Point mutations in a minibinder directed at PhoB

The target was the phosphate regulon transcriptional regulatory protein PhoB from Candidatus Woesebacteria, possibly a single domain of it: MEEDKKKTVLVIEDEIVLRDLIVEKLEETSVETIVASTAQEGELKIKEQHPSLILLDIMLPGGMNGFDLLEQLKRDPILKSIPVIVLTNLSTEHKTATEIGAIDYIVKSNISLDEVALKVKNHLQ

The starting design was a 74-residue minibinder: QPPSYELPAPLELVREGDRFAFKLIGLRASVEEFERVMLRYLKREKGYSDEEAREIYREIYERIYRRYLRRRRQ

Predicted starting complex, target first:
């Protein structure tokens, strides 16, 4: 069995300094990370690497926003099983994200890096 | 000597107990975490030397600290 490898978290966030803060904190807990700056890049990496969990910002540059990606993942019979935590500045879209299938919705202004890492750890089995 | 650096996103200094933390786009990080990541960003993404990156970071910190002091007096 190949079950002994580290869990991988995909962080989809376009602001590089913020994304690197999150990545560094997560890797303190023996999690491997992969990153994407757009929903399109995230989609490709999800298909290629099948991460154990996705941290997803809704407000992403380009033509495809985070809700579009979340809907695509949750319609896919294989990819829908990957848990998605929304981490965003948008304070009013909790119900929408949950109805599509996000397992948690976190407003950035309400949380610390330590708390983000704890939430991720709790959802990784 | 290094120019005043334009921050890529909203940055705030806040007090947590008897220590400071930064909020970047609202997300709280310790000063030490922010410094380490910001210096890496300045060197890798912006191409500054180690010395230049440290000077830019000091200017950023001083500017944000002065803003914190002005808010506190209000």
């Amino acid at each position: 069995m190949e079950e002994d490898k580290k869990k991988t978290v995909l962080v989809i966030e376009d602001e590089i300094v913020l994304r690197d803060l999150i990545v560094e904190k997560l890797e303190e807990t023996s999690v491997e990370t992969i990153v994407a700056s757009t929903a399109q890049e995230g989609e490709l990496k999800i298909k290629e690497q099948h991460p154990s969990l996705i941290l997803l910002d809704i407000m992403l540059p380009g033509g495809m926003n985070g809700f579009d990606l979340l809907e695509q993942l949750k319609r896919d019979p294989i990819l829908k099983s990957i848990p998605v935590i929304v981490l965003t500045n948008l304070s009013t879209e909790h119900k929408t994200a949950t109805e599509i299938g996000a397992i948690d919705y976190i407003v950035k202004s309400n949380i610390s890096l330590d708390e983000v890492a704890l939430k991720v750890k709790n959802h990784l089995q | 000597q290094p120019p005043s650096y334009e921050l890529p996103a909203p940055l705030e200094l806040v007090r947590e107990g008897d220590r400071f933390a930064f909020k970047l786009i609202g997300l709280r990080a310790s000063v030490e975490e922010f410094e380490r990541v910001m210096l890496r960003y300045l060197k890798r993404e912006k191409g500054y030397s180690d010395e230049e990156a440290r000077e830019i970071y000091r200017e950023i910190y001083e500017r944000i600290y002065r803003r914190y002091l002005r808010r506190r007096r209000q």

The site centred on a hydrophobic patch of target V17, L18, L21 and L113, bordered by the charged E15, D20, E24 and K25. Binder L24, L27, A29 and V37 covered the patch, while the backbone of binder R28 hydrogen-bonded to that of target I111 and L113. From the binder's first helix, E33 formed a salt bridge with target K25, and R36 and R40 did so with target E24.

All structures and binding outcomes were computed rather than measured. Each candidate was made from and compared with the best design so far, the parent, and its mutation was retained only where stated.

The I25Y candidate ranked about level with the parent. Tyrosine kept this loop position's contacts with target E15 and L18, and a backbone hydrogen bond to target N89 appeared. Binder A9 lost contact with target E15, which may have offset any gain.

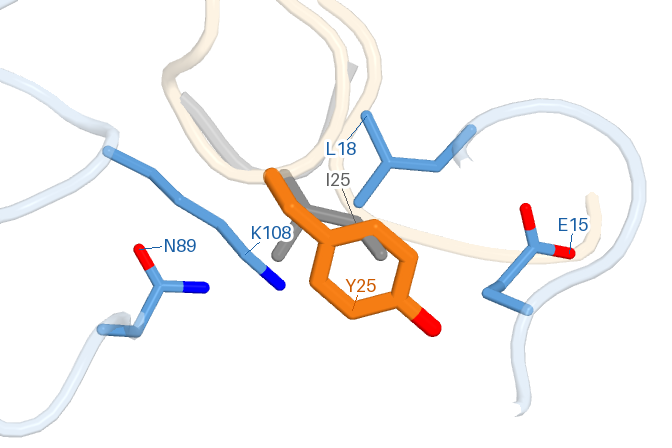
I25Y with target E15, L18, N89 and K108, showing the old side chain in gray, the new one in orange and target residues in blue. Here and below, any dashes link polar atoms that lie close in one sampled model; the description keeps to bonds found in a majority of the models.

G26D came out far behind in the prediction. The loop glycine had only grazed target K108, S109 and I111, and the aspartate variant could not be placed reliably. The loop may need glycine's small size or its unusual backbone freedom.

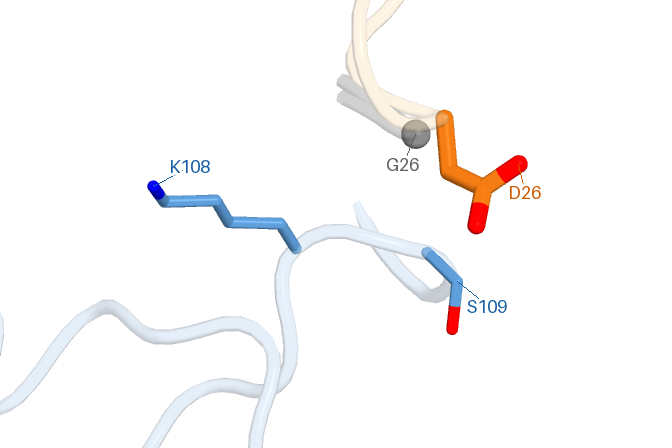
G26D with target K108 and S109.

For L24S, the predicted effect was strongly negative. Leucine, on the binder's second strand, had rested against target V17 and L18. No dependable complex emerged with serine, which was probably too short and polar to cover these hydrophobic side chains.

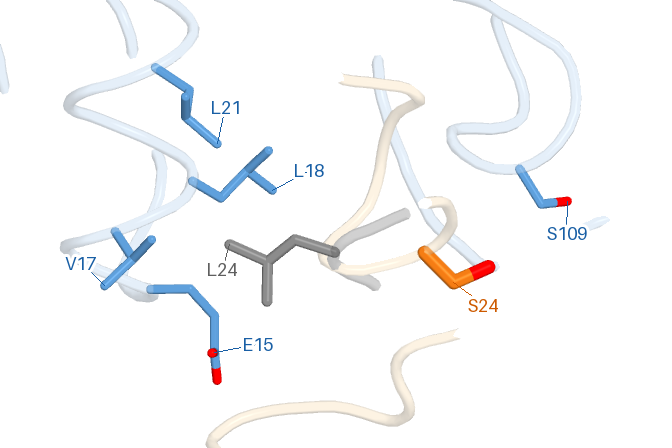
L24S with target E15, V17, L18, L21 and S109.

R28F ranked far worse. Besides its backbone hydrogen bonds, this third-strand arginine had touched target S112 and formed a salt bridge with target E115. The variant's binding mode was uncertain, but an uncharged aromatic ring plausibly suited those polar neighbours poorly.

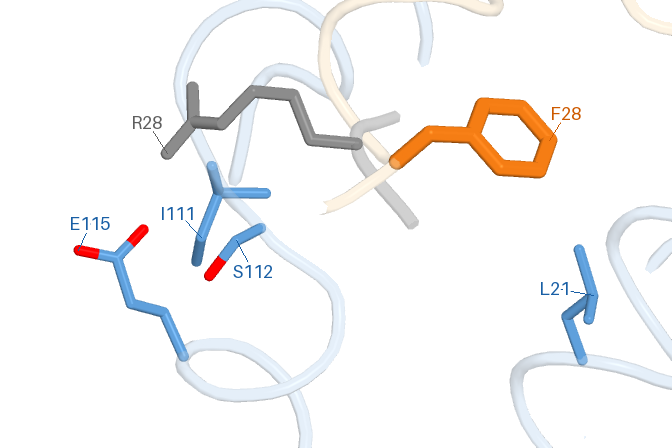
R28F with target L21, I111, S112 and E115.

With R28N, the modelled interface deteriorated sharply. Asparagine retained the contact with target S112 and the backbone bond to L113, but lost the backbone bond to I111 and the salt bridge to E115. Polarity alone was apparently no substitute for arginine's reach and charge, and asparagine's low preference for strands may have contributed.

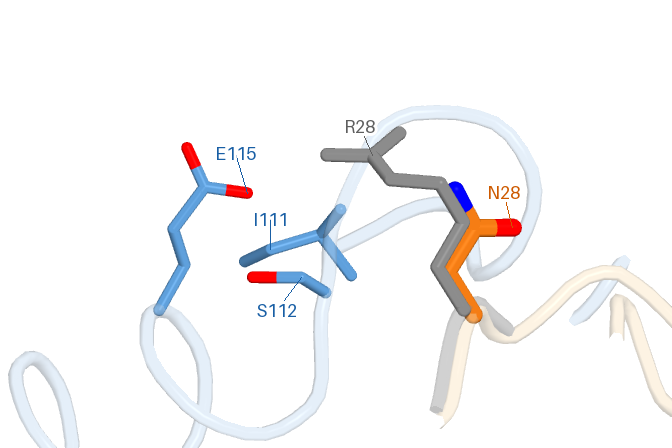
R28N with target I111, S112 and E115.

V37M fell far behind the parent in the prediction. Valine had sat in the binder's first helix against target V17, D20 and L21. Methionine yielded no trustworthy arrangement of the chains, perhaps because a longer side chain could not fit where the helices met.

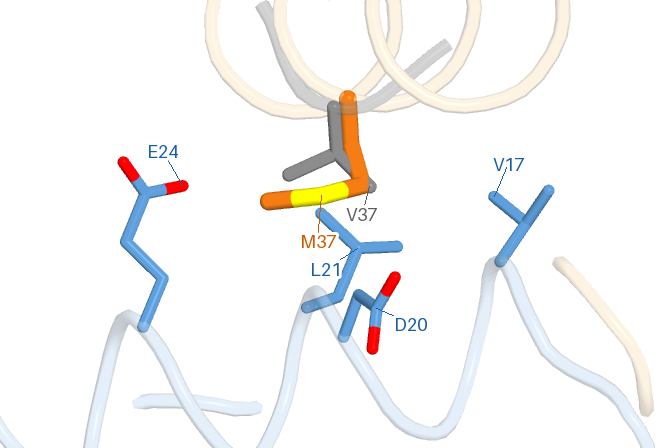
V37M with target V17, D20, L21 and E24.

The L24M candidate ranked worse. Methionine touched target V17 and L18 as leucine had, and binder P8 gained a contact with target E15, so the contacts did not explain the decline. Branched leucine may fit this surface better than a more flexible chain.

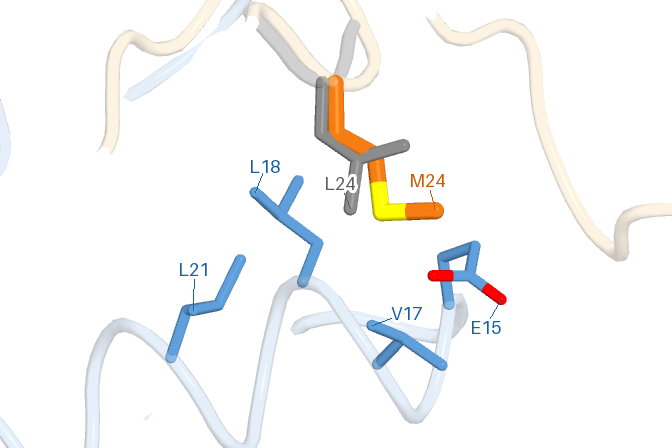
L24M with target E15, V17, L18 and L21.

I25E came out ahead in the prediction and became the parent. Glutamate preserved the packing against target E15 and L18, adding a backbone hydrogen bond to target N89 and a salt bridge with target K108. Because tyrosine had gained the N89 bond without net benefit, the salt bridge was the likelier cause. It apparently outweighed repulsion from nearby target E13, E15 and D57.

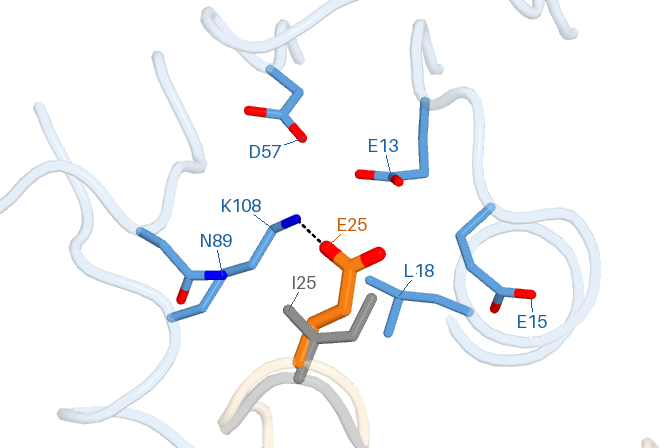
I25E with target E13, E15, L18, D57, N89 and K108.

With A29V, the modelled interface improved, making I25E+A29V the parent. This third-strand position contacted target L21 and L113 both before and after, while binder L27 lost its contact with target I22. Valine probably filled the hydrophobic space more fully, and its branching close to the backbone generally suits strands.

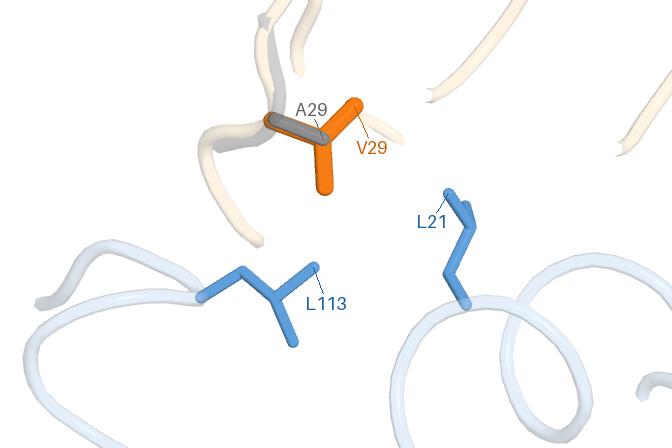
A29V with target L21 and L113.

G26R had a large negative predicted effect. Arginine lay against target N89 and S109, whereas glycine had scarcely reached the target, so added contact did not mean a better interface. Together with G26D, this suggested a constraint on size or backbone shape rather than charge.

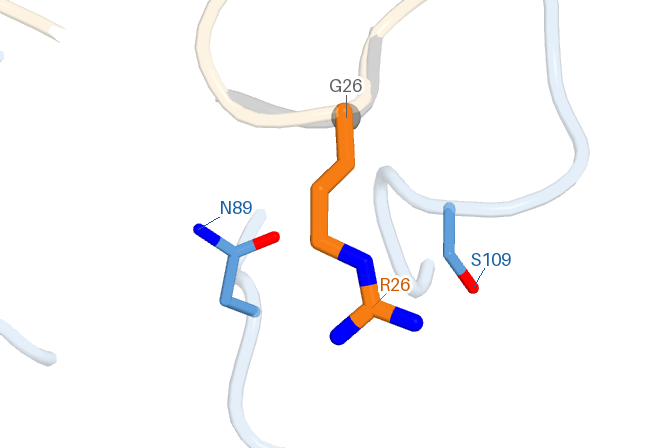
G26R with target N89 and S109.

V37P ranked far below the parent. Proline kept valine's contact with target L21 but lost that with D20. A new salt bridge from binder R40 to target D20 and a contact from binder E45 to target I16 did not compensate. Lacking a backbone amide hydrogen, proline may have distorted the helix.

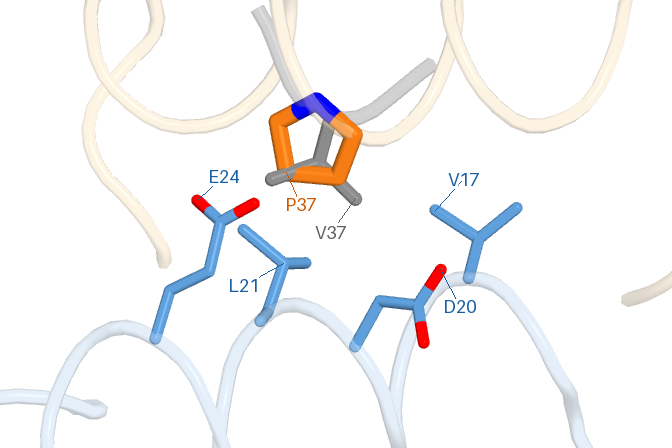
V37P with target V17, D20, L21 and E24.

The predicted effect of M38F was roughly neutral. Methionine and phenylalanine both met only target V17 from this helical position, suggesting that either hydrophobic side chain sufficed and that the ring found little extra surface to cover.

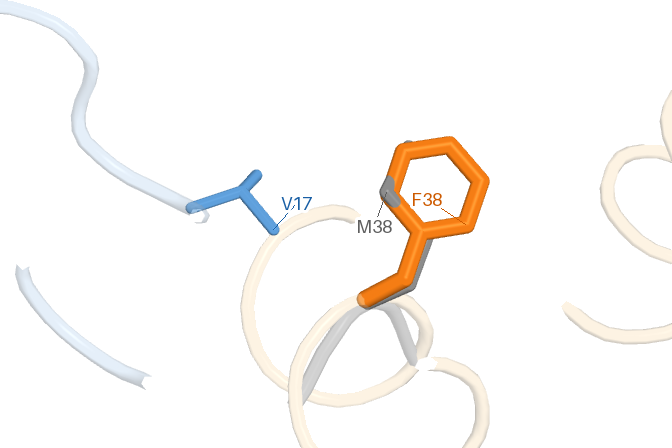
M38F with target V17.

L7Y left the ranking essentially unchanged. Leucine in this loop had made no consistent target contact, whereas tyrosine touched target E15 and V17 and hydrogen-bonded to the former. Binder V37 also regained a contact with target V17. These gains may have been balanced by the cost of ordering a peripheral loop.

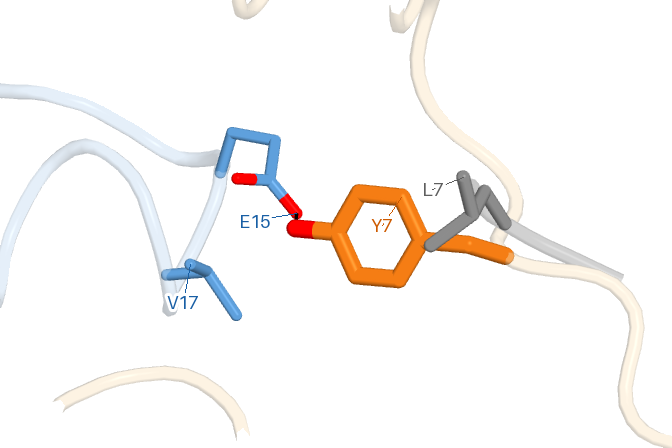
L7Y with target E15 and V17.

The L27R candidate came out far behind in the prediction. In the parent, this third-strand leucine nestled among target L18, K108, I111, S112 and L113. The variant could not be positioned with confidence, plausibly because it brought a positive charge into a largely nonpolar pocket beside a lysine.

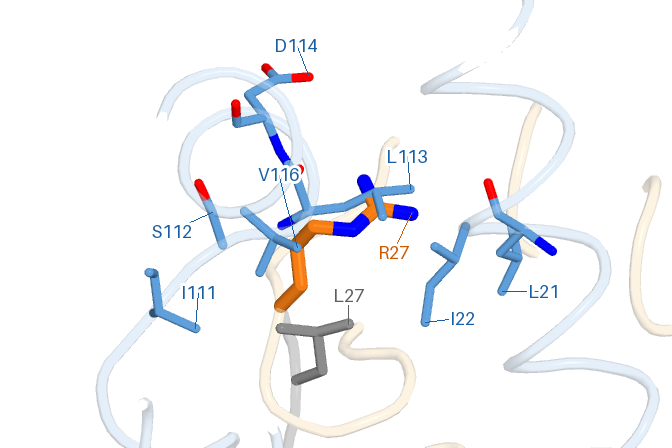
L27R superimposed on the parent's pose, with target L21, I22, I111, S112, L113, D114 and V116.

The modelled interface deteriorated with Y41L. Leucine still reached target I16 and V17 from the helix, binder R44 gained a salt bridge with target D20, and binder E45 met target I16. The contacts thus left the result unexplained, although the broad tyrosine ring may have given better coverage.

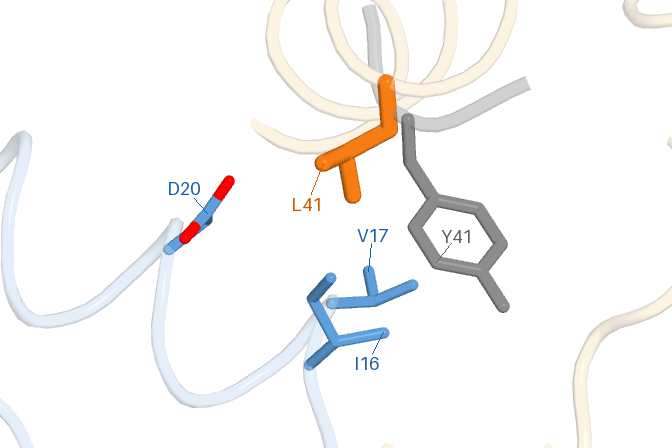
Y41L with target I16, V17 and D20.

E33Y ranked much worse. The helical glutamate had paired with target K25, despite lying near the acidic target residues E28 and D114. Tyrosine instead touched target L21, E24, K25 and L113 and hydrogen-bonded to the target backbone at L21 and K25, while binder F34 shifted from target V17 to L21. The lost salt bridge, or displacement of the helix by the ring, probably outweighed the new contacts.

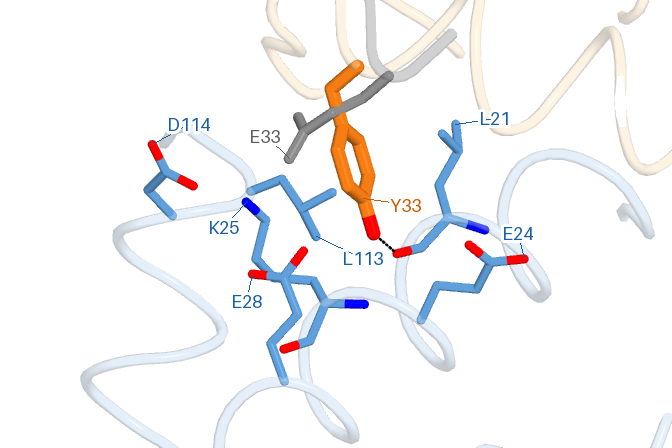
E33Y with target L21, E24, K25, E28, L113 and D114.

P8R came out about even in the prediction. Proline had only brushed target E15, and arginine formed no lasting contact. Placing a positive charge in this loop near an acidic target residue was not enough to create a salt bridge.

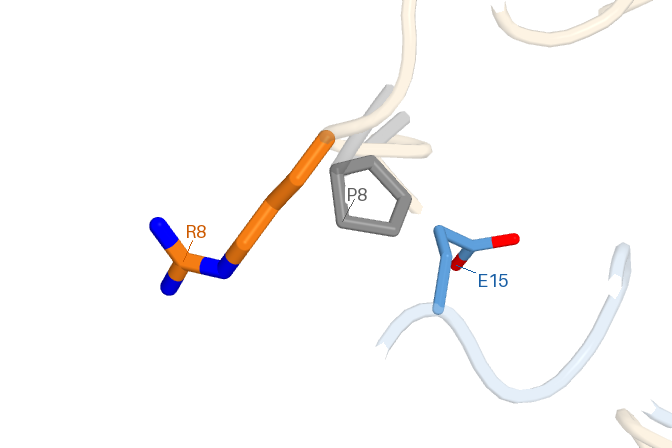
P8R with target E15.

For V37N, the predicted effect was large and negative. Asparagine stayed against target L21 and gained a hydrogen bond to target E24, but lost valine's contact with target D20. That bond probably did not repay the cost of burying a polar amide beside the hydrophobic patch.

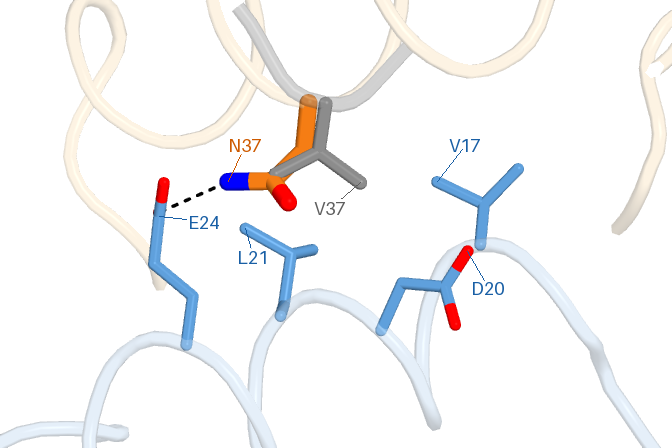
V37N with target V17, D20, L21 and E24.

L24Q ranked worse than the parent. Glutamine kept the contact with target L18 and hydrogen-bonded to target E15, but no longer covered target V17. Like the serine and methionine results, this suggested that the position favored both the shape and the nonpolar character of leucine.

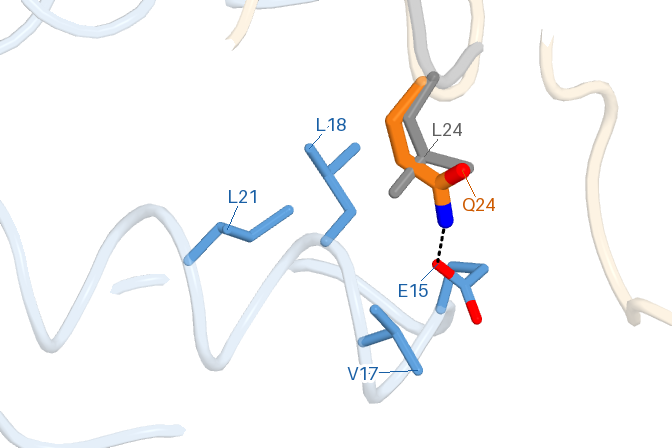
L24Q with target E15, V17, L18 and L21.

The best design overall, I25E+A29V, ranked far better than the starting design and had a confidently predicted interface: QPPSYELPAPLELVREGDRFAFKLEGLRVSVEEFERVMLRYLKREKGYSDEEAREIYREIYERIYRRYLRRRRQ

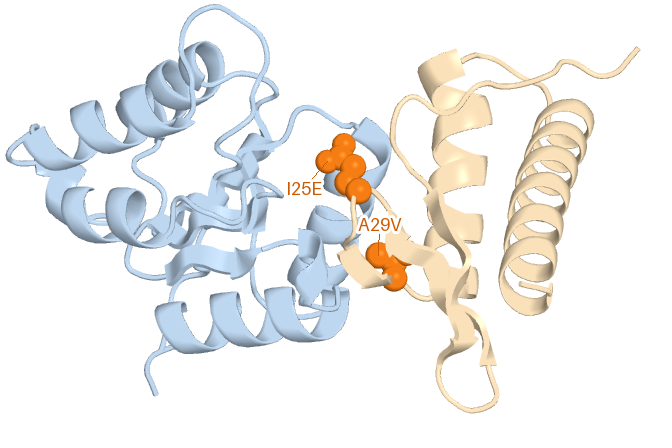
The final complex, with the target in pale blue, the binder in pale orange and the I25E+A29V side chains as orange spheres.

Taken together, the predictions favored a closely fitted hydrophobic core over target V17, L18, L21 and L113, carried by binder L24, L27, V29 and V37. Modest enlargement from alanine to valine helped at binder position 29, whereas position 37 preferred compact valine to methionine, proline or asparagine. Beside target I16 and V17, binder position 41 favored tyrosine over leucine, and position 38 accepted methionine or phenylalanine.

Around that core, the predictions favored glutamates at binder positions 25 and 33, facing target K108 and K25 respectively, and glycine at binder position 26. They also favored binder R28, whose backbone paired with target I111 and L113, although its salt bridge to target E115 was absent from the final model. The mutations tried at binder loop positions 7 and 8 made little difference. The changes to avoid, by these predictions, were polar or charged residues in the core, proline in the contacting helix, charged side chains in place of the loop glycine, and trading a salt bridge for aromatic bulk.